A nanobody against a putative nucleotidyltransferase from Ignavibacterium album

The starting design was a 122-residue nanobody (VHH) modelled on a putative nucleotidyltransferase from Ignavibacterium album, possibly a single domain of that protein. No experiments were used; all structures and binding effects were computational predictions. Residues are numbered sequentially along each chain, not by an antibody scheme.

Target sequence: MITNETLNIIIKEVELLSREIFRDNLEKVILFGSYARGDFDSESDIDVAVLLNLEEAALNNYFDEISQVSTDLSLKYGIMISILLVSNKTFYTYKDVLPFYKNFIKEGKVYYGRS

Starting nanobody: QVQLVESGGGSVQAGGSLRLSCAASGSTFGIKLTGWYRQAPGKQRELVAAISSNGPTSYADFVKGRFTISRDNAKNTVYLQMNSLKPEDTAVYYCKAKKFTVEGGPRWLSYWGQGTQVTVSS

In silico complex, binder last:
């Protein structure tokens, strides 16, 4: 199990790498899932969402880079780190409709935000 | 949903090689990340190697240069080639897959295999 200090370091690394990849398109970095809820165990993954000012279709252009970040950080810290790319427009379209987005609003912890 | 079955474990002398397989069946579309973990008695499970569905790989420092993770998409199978095995590599090896799904909203699902024993004698 990782400490809160290590968790914060991991999410900061995701933020810094995301700022390098996405530049002005990076809107937010949000911790979600069991680590955000506080019900994680020794086999839980770290789930991080990266909200972007990009259209949903454009997200495919970044999957290779994000996949490499995910695998590298996972091995560096010995825990699977899953990175979810989210179109900001798509998120706000569905935030009151789909259960994942509703729960995401309730439990997500914002670690980086532009405004 | 997704079932993962490990195979290829066994006993080998130090310096030897084994190839582990992790075969995925069921609703395998959307698996984006697969990793091999190992757990020695009395120790925590530790991540050994990972591969993304689009190719990128990474390895723990303690296995770099000795282990290779690879994927055969036609067989829905991920492999761990373990060379130059040492007694400290003795453990149960598990595969874990992360599946991205949009059913009920976008999210990650995790699946574990049952594990396969690897024993390396000196």

The nanobody's CDR2 lay along the target helix bearing Asp64, Ser67, Gln68, Thr71, Asp72 and Leu75. Its CDR3 reached across the target's acidic Glu43, Asp45 and Asp47 to strand residues Ser82 and Leu84 and to Phe32 and Phe100. From CDR1, Leu33 rested on target Met80. In the framework, Leu47 packed against target Ser74, Leu75 and Gly78, and Arg45 formed a salt bridge with target Glu43.

All mutations were in the nanobody. Each mutant was built on and compared with the reference, meaning the best design up to that point.

Mutant 1. Pro56Ala changed a CDR2 residue that packed against target Ser67 and Gln68. The mutation was predicted to be neutral and was not carried forward. Alanine kept the Gln68 contact, suggesting that the proline ring contributed little.

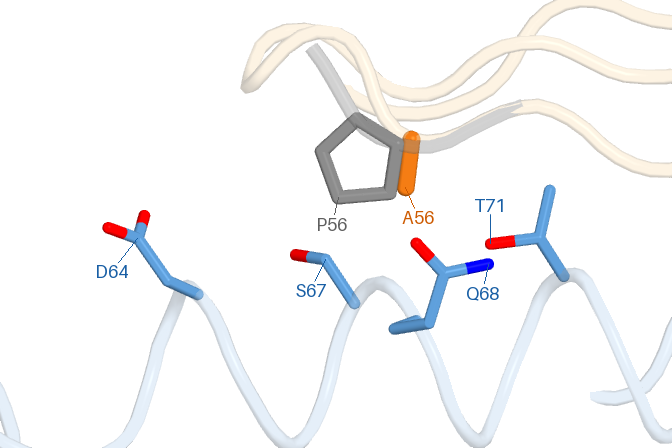
Pro56Ala near target Asp64, Ser67, Gln68 and Thr71, with the old side chain in gray, the new one in orange and target residues in blue. The close-ups each come from a single predicted structure, whose polar contacts are dashed; the text goes by what most predictions agree on, which may be fewer bonds.

Mutant 2. Tyr59Phe in CDR2 was combined with Lys96Leu in CDR3. Tyr59 only grazed target Leu75, whereas Lys96 formed a salt bridge with target Asp45, hydrogen-bonded to the Glu43 backbone and packed on Met80. Predicted affinity decreased sharply, and the reference stood. No reliable binding pose emerged. Removing a positive charge from an acidic site was a plausible cause, although the mutations were not separated.

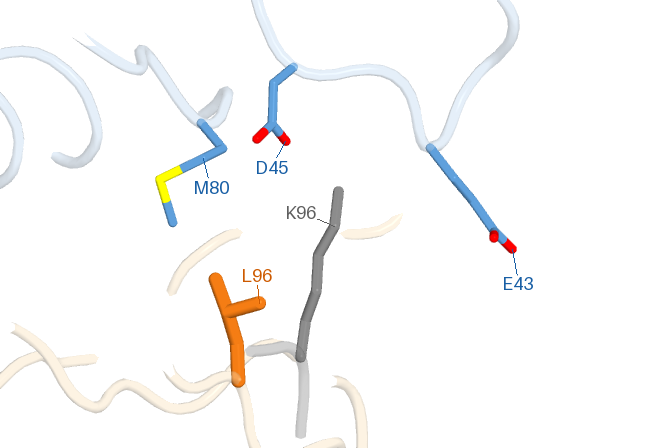
Lys96Leu with target Glu43, Asp45 and Met80.

Mutant 3. Arg107Tyr replaced a CDR3 residue that had no persistent contact with the target. This mutant was predicted to bind more weakly and was set aside. The tyrosine packed on target Phe100, but nanobody Leu47 lost target Gly78 and nanobody Lys96 lost target Met80. The added aromatic contact may have come at the expense of fit elsewhere.

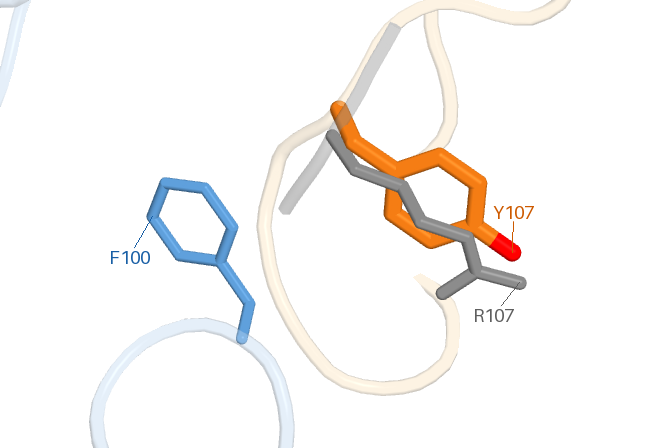
Arg107Tyr beside target Phe100.

Mutant 4. Ile51Tyr in CDR2 accompanied Lys98Leu and Pro106Trp in CDR3. Ile51 brushed target Thr71, and Pro106 packed on target Phe100. Lys98 formed salt bridges with target Asp45 and Asp47, hydrogen-bonded to Ser82 and packed on Asp45 and Met80. The set was predicted to be strongly deleterious and was dropped. Tyr51 made no lasting contact, while Trp106 packed on target Leu84, Val86, Thr90 and Tyr101. Leu98 kept only the packing, and nanobody Ser110 lost its hydrogen bond to target Asp45. Leaving the aspartates without these partners may have outweighed the tryptophan's contacts.

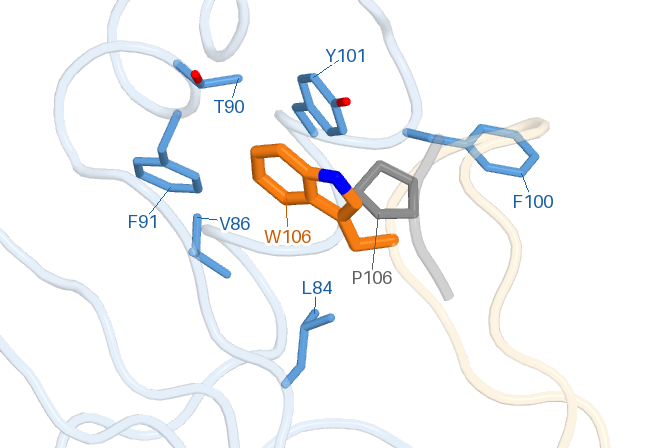
Pro106Trp with target Leu84, Val86, Thr90, Phe91, Phe100 and Tyr101.

Mutant 5. Trp108Phe altered a CDR3 residue that packed on target Phe32 and Ser82. The mutation was expected to enhance affinity, and this mutant became the reference. Phenylalanine lay against target Ser82, Ile83 and Leu84. The smaller ring probably fitted the strand better while preserving a flat, nonpolar face.

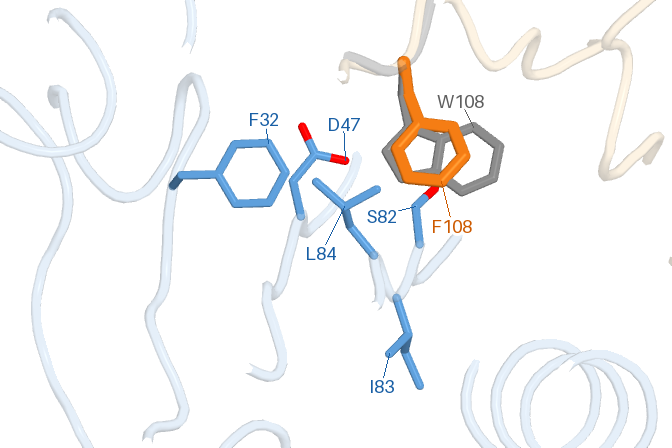
Trp108Phe with target Phe32, Asp47, Ser82, Ile83 and Leu84.

Mutant 6. Gly35Ser, Pro56Leu and Phe100Tyr changed CDR1, CDR2 and CDR3, respectively. Gly35 had marginal contact with target Met80, Pro56 packed on target Ser67 and Gln68, and nanobody Phe100 packed on target Leu84. Much weaker binding was predicted, so none was kept. The new residues retained these partners except Ser67. Nanobody Leu47 traded target Gly78 for Met80, while nanobody Asn54 and Lys96 lost hydrogen bonds to target Ser67 and the Glu43 backbone, respectively. The added bulk may have unsettled the interface, but no single mutation could be blamed.

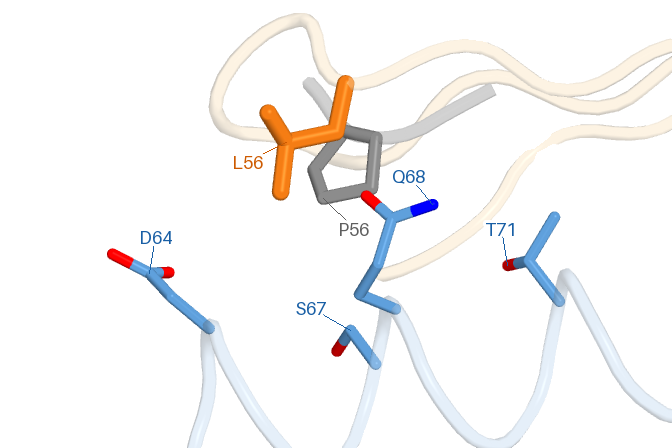
Pro56Leu near target Asp64, Ser67, Gln68 and Thr71.

Mutant 7. Ser52Thr and Ser58Lys both lay in CDR2. Ser52 lightly touched target Ser67 and Thr71; Ser58 packed on target Thr71 and Leu75 and hydrogen-bonded to Asp72. The pair was expected to reduce affinity greatly and was rejected. Thr52 only grazed Thr71, Lys58 kept only Leu75, and nanobody Asn54 and Pro56 lost their interactions with target Ser67. Larger side chains may have kept CDR2 from seating closely on the helix.

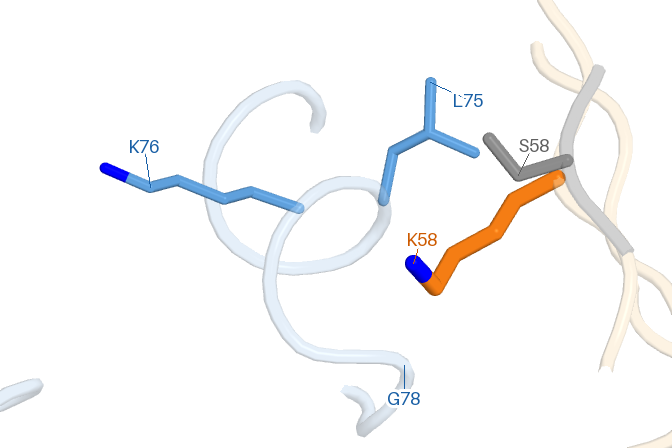
Ser58Lys with target Leu75, Lys76 and Gly78, the old binder superimposed on the new pose.

Mutant 8. Ser52Ile in CDR2 was joined by Lys96Gln and Arg107Phe in CDR3. Ser52 skimmed target Ser67 and Thr71, Lys96 engaged target Glu43, Asp45 and Met80, and Arg107 packed on target Phe100 in the current reference. A large decrease in affinity was predicted, and the reference was retained. The complex could not be modelled with confidence. Glutamine can hydrogen-bond but cannot replace lysine's salt bridge, which may have mattered, though either other mutation could have contributed.

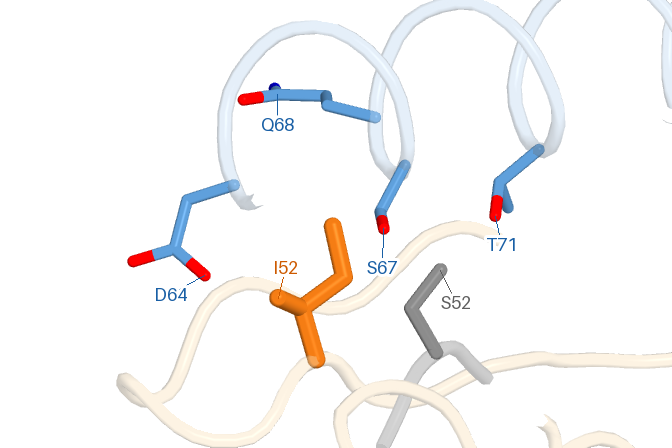
Ser52Ile near target Asp64, Ser67, Gln68 and Thr71.

Mutant 9. Thr34Asn in CDR1 was made with Phe108Tyr and Ser110Lys in CDR3. Thr34 was at the edge of target Met80, Phe108 packed on target Ser82, Ile83 and Leu84, and Ser110 hydrogen-bonded to target Asp45. This mutant was predicted to bind far more weakly and was discarded. Its placement on the target was uncertain, so no contacts were available to explain the loss.

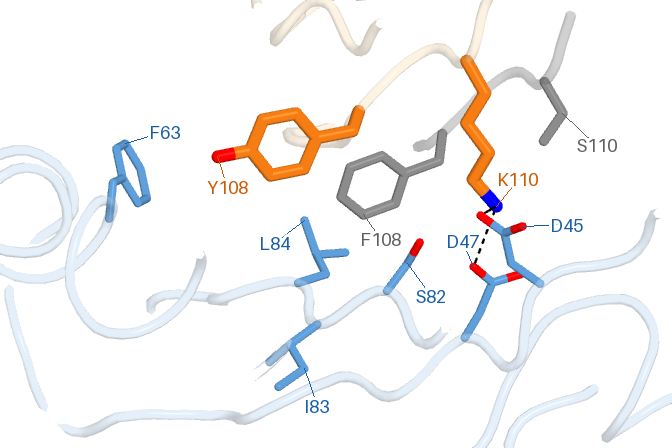
Phe108Tyr and Ser110Lys with target Asp45, Asp47, Phe63, Ser82, Ile83 and Leu84.

Mutant 10. Ser58Arg changed the CDR2 serine that packed on target Thr71 and Leu75 and hydrogen-bonded to Asp72. It was predicted to be highly deleterious and was not adopted. Arginine kept the packing and formed a salt bridge with Asp72. Nanobody Ser52 gained a hydrogen bond to target Thr71, while Pro56 lost target Ser67. These contacts did not account for so large a loss. Together with Mutant 7, the result suggested that a long, basic side chain was ill suited to position 58, even opposite an aspartate.

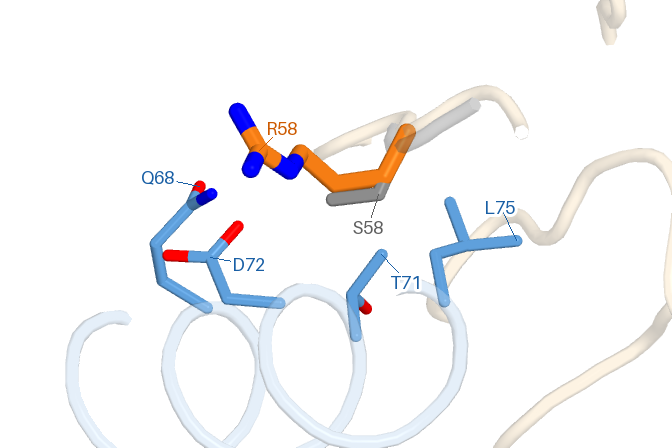
Ser58Arg with target Gln68, Thr71, Asp72 and Leu75.

Mutant 11. Tyr59Phe in CDR2 was combined with Gly104Ile and Ser110Lys in CDR3. Tyr59 grazed target Leu75, Gly104 made a backbone-to-backbone hydrogen bond with target Phe100, and Ser110 bonded to target Asp45. Predicted affinity decreased steeply, leaving the reference unchanged. The pose shifted: Phe59 left the target, and Ile104 and Lys110 had only glancing contacts in place of the hydrogen bonds. The nanobody gained packing on target Glu43 and Phe63, but its Leu47 lost target Ser74 and Leu75, and its Asn54 lost the bond to target Asp64. Branched isoleucine may have disfavored a loop shape that glycine allowed.

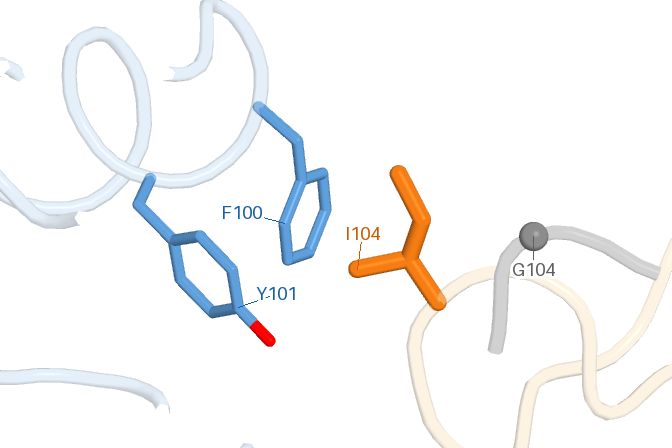
Gly104Ile with target Phe100 and Tyr101, the old binder superimposed on the new pose.

Mutant 12. Pro56Gly and Ser58Gly removed CDR2 side chains that contacted the target helix between Ser67 and Leu75. Lys98Arg replaced the CDR3 partner of target Asp45, Asp47, Met80 and Ser82. The combination was predicted to be neutral and was not retained. Arginine reproduced the lysine's interactions, while the glycines only brushed the helix. Nanobody Ser52 now packed on target Ser67, and Asn54 exchanged its bonds to target Asp64 and Ser67 for one to the Asp64 backbone. Small residues appeared tolerable at 56 and 58, unless arginine masked a cost.

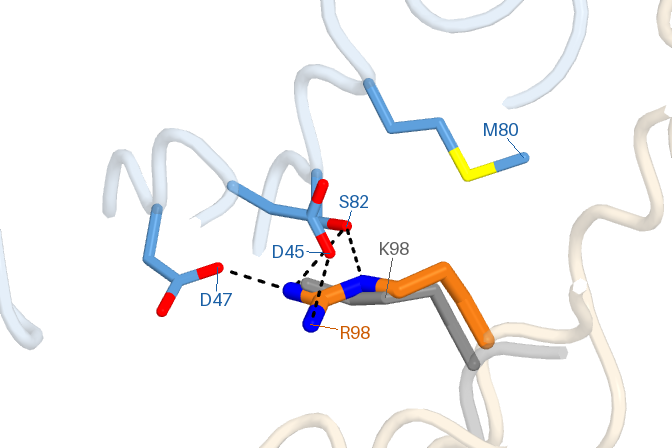
Lys98Arg with target Asp45, Asp47, Met80 and Ser82.

Mutant 13. Thr28Val changed a CDR1 residue with no stable target contact. Pro106Met changed a CDR3 residue that, in the reference, packed on target Leu84, Phe100 and Tyr101. The mutant was predicted to bind more tightly and became the new reference. Val28 also lacked a stable contact, whereas Met106 kept the proline's partners and reached target Phe104. A flexible, nonpolar chain extending into this aromatic cluster was the likelier source of the gain, although it was not tested alone.

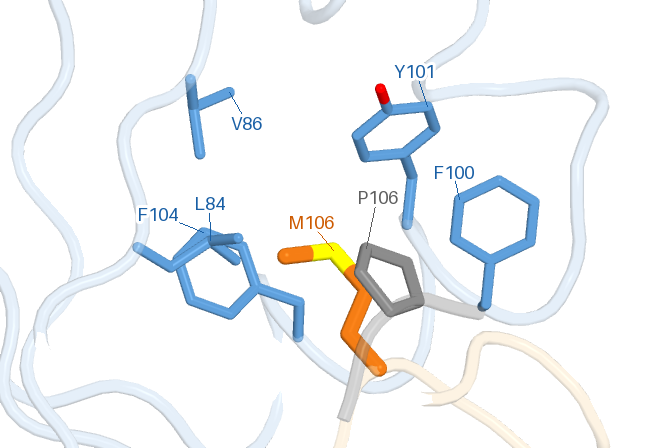
Pro106Met with target Leu84, Val86, Phe100, Tyr101 and Phe104, the old binder superimposed on the new pose.

Mutant 14. Lys32Met in CDR1, Asn54Gln in CDR2 and Lys98Arg in CDR3 were introduced together. Lys32 had no regular contact, and Asn54 hydrogen-bonded to target Asp64, Ser67 and the Phe63 backbone. Lys98 engaged target Asp45, Asp47, Met80 and Ser82. Predicted affinity increased, and all three mutations entered the reference. Met32 grazed target Ile83, Gln54 packed on target Phe63 and Ser67, and Arg98 preserved the lysine's interactions. Nanobody Ser52 gained a hydrogen bond to target Ser67, and the Met106 backbone bonded to target Asn103 and the Phe100 backbone. Better seating of CDR2 and CDR3 was a possible explanation, but no mutation could be credited individually.

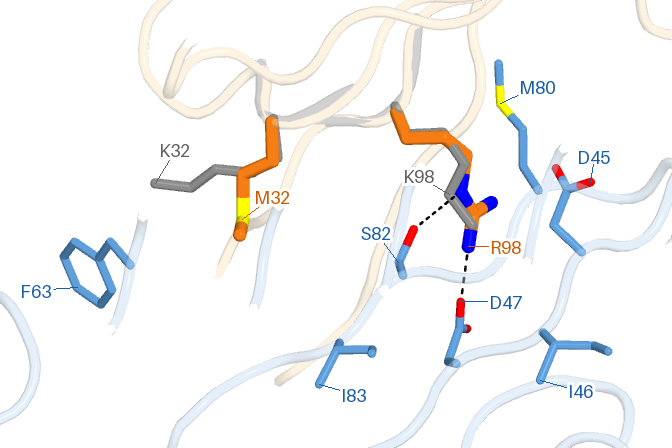
Lys98Arg and Lys32Met with target Asp45, Ile46, Asp47, Phe63, Met80, Ser82 and Ile83.

Mutant 15. Ser52Arg in CDR2 accompanied Lys96Ile and Phe108Leu in CDR3. Ser52 hydrogen-bonded to target Ser67, Lys96 contacted target Glu43, Asp45 and Met80, and Phe108 now packed on target Phe32, Asp47, Ser82 and Leu84. The mutations were expected to reduce affinity severely and were not kept. As in Mutants 2 and 8, which also removed Lys96, no dependable pose was found. The recurrence implicated the lost charge without excluding the other changes.

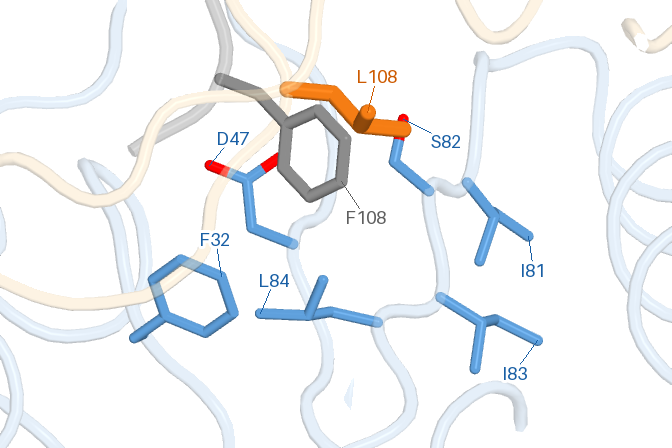
Phe108Leu with target Phe32, Asp47, Ile81, Ser82, Ile83 and Leu84, the mutant superimposed on the earlier design's pose.

Mutant 16. Phe108Glu replaced the CDR3 ring that rested on target Phe32, Asp47, Ser82 and Leu84. The mutation was predicted to be deleterious, and phenylalanine was retained. Glutamate packed on target Gly33, bonded to the Ser34 backbone and formed a salt bridge with Arg37, but sat against the like-charged Asp47. Nanobody Phe100 picked up target Phe32, Asp47 and Ser82. Meanwhile, Arg98 lost its bond to target Ser82, and Met106 lost target Tyr101 and the backbone bond to target Phe100. Repulsion and CDR3 rearrangement probably outweighed the new polar contacts.

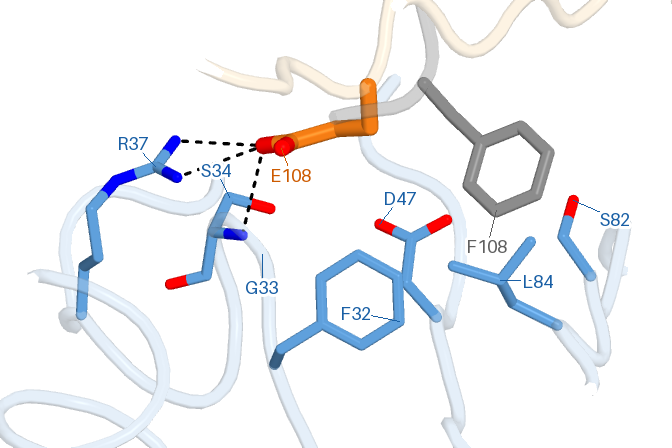
Phe108Glu with target Phe32, Gly33, Ser34, Arg37, Asp47, Ser82 and Leu84.

Mutant 17. Gln54Asn and Pro56Ala altered CDR2, where Gln54 packed on target Phe63 and Ser67, and Pro56 on target Ser67 and Gln68. Predicted affinity was essentially unchanged, and the reference stayed. Asn54 packed on Phe63 and hydrogen-bonded to target Asp64 and Ser67, while nanobody Ser52 lost its Ser67 bond. Ala56 kept the proline's contacts. Either amide appeared to suit position 54, making Asn54Gln an unlikely sole cause of the gain in Mutant 14.

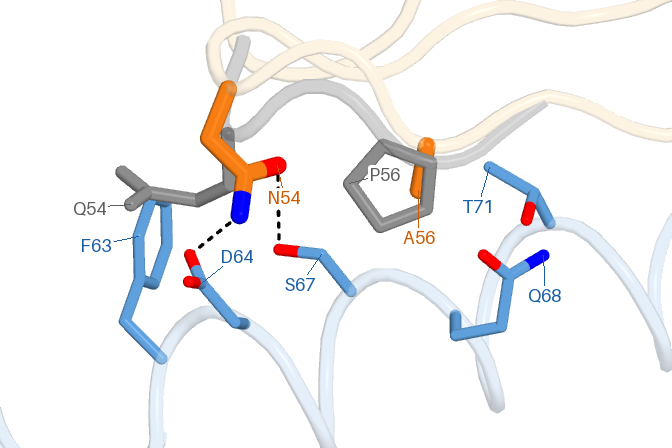
Gln54Asn and Pro56Ala with target Phe63, Asp64, Ser67, Gln68 and Thr71.

The best design overall was Mutant 14, which carried Thr28Val, Lys32Met, Asn54Gln, Lys98Arg, Pro106Met and Trp108Phe. It was predicted to bind much more tightly than the starting design, with a confidently modelled interface.

Final nanobody: QVQLVESGGGSVQAGGSLRLSCAASGSVFGIMLTGWYRQAPGKQRELVAAISSQGPTSYADFVKGRFTISRDNAKNTVYLQMNSLKPEDTAVYYCKARKFTVEGGMRFLSYWGQGTQVTVSS

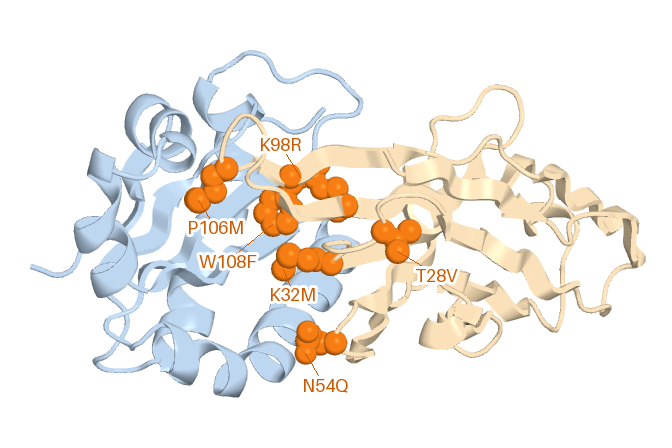
The whole final complex, with the target in pale blue, the nanobody in pale orange and side chains that differ from the start as orange spheres.

At the target's acidic patch of Glu43, Asp45 and Asp47, the predictions favored positive charge, supplied by nanobody Lys96 and by lysine or arginine at 98, with Ser110 as a hydrogen-bonding partner. Every mutant that removed either charge or put lysine at 110 was predicted to bind far more weakly, though each also carried other mutations.

Over the target's Ser82 and Leu84, the predictions favored phenylalanine at nanobody position 108, ahead of tryptophan or glutamate. The target's Phe100, Tyr101 and Phe104 appeared to suit a flexible, nonpolar residue such as Met106. Nanobody Leu33, Tyr37 and Leu47 supplied further packing around target Met80 and Leu75.

Along the target helix from Phe63 to Leu75, the predictions favored a compact CDR2, with serine at 52, either amide at 54 and small residues at 56 and 58. They argued against a long, basic side chain at 58, negative charge at 108 and tyrosine at 107, and less certainly against enlarging Ser52 or Gly104. A new salt bridge or aromatic contact was not by itself enough to raise predicted affinity.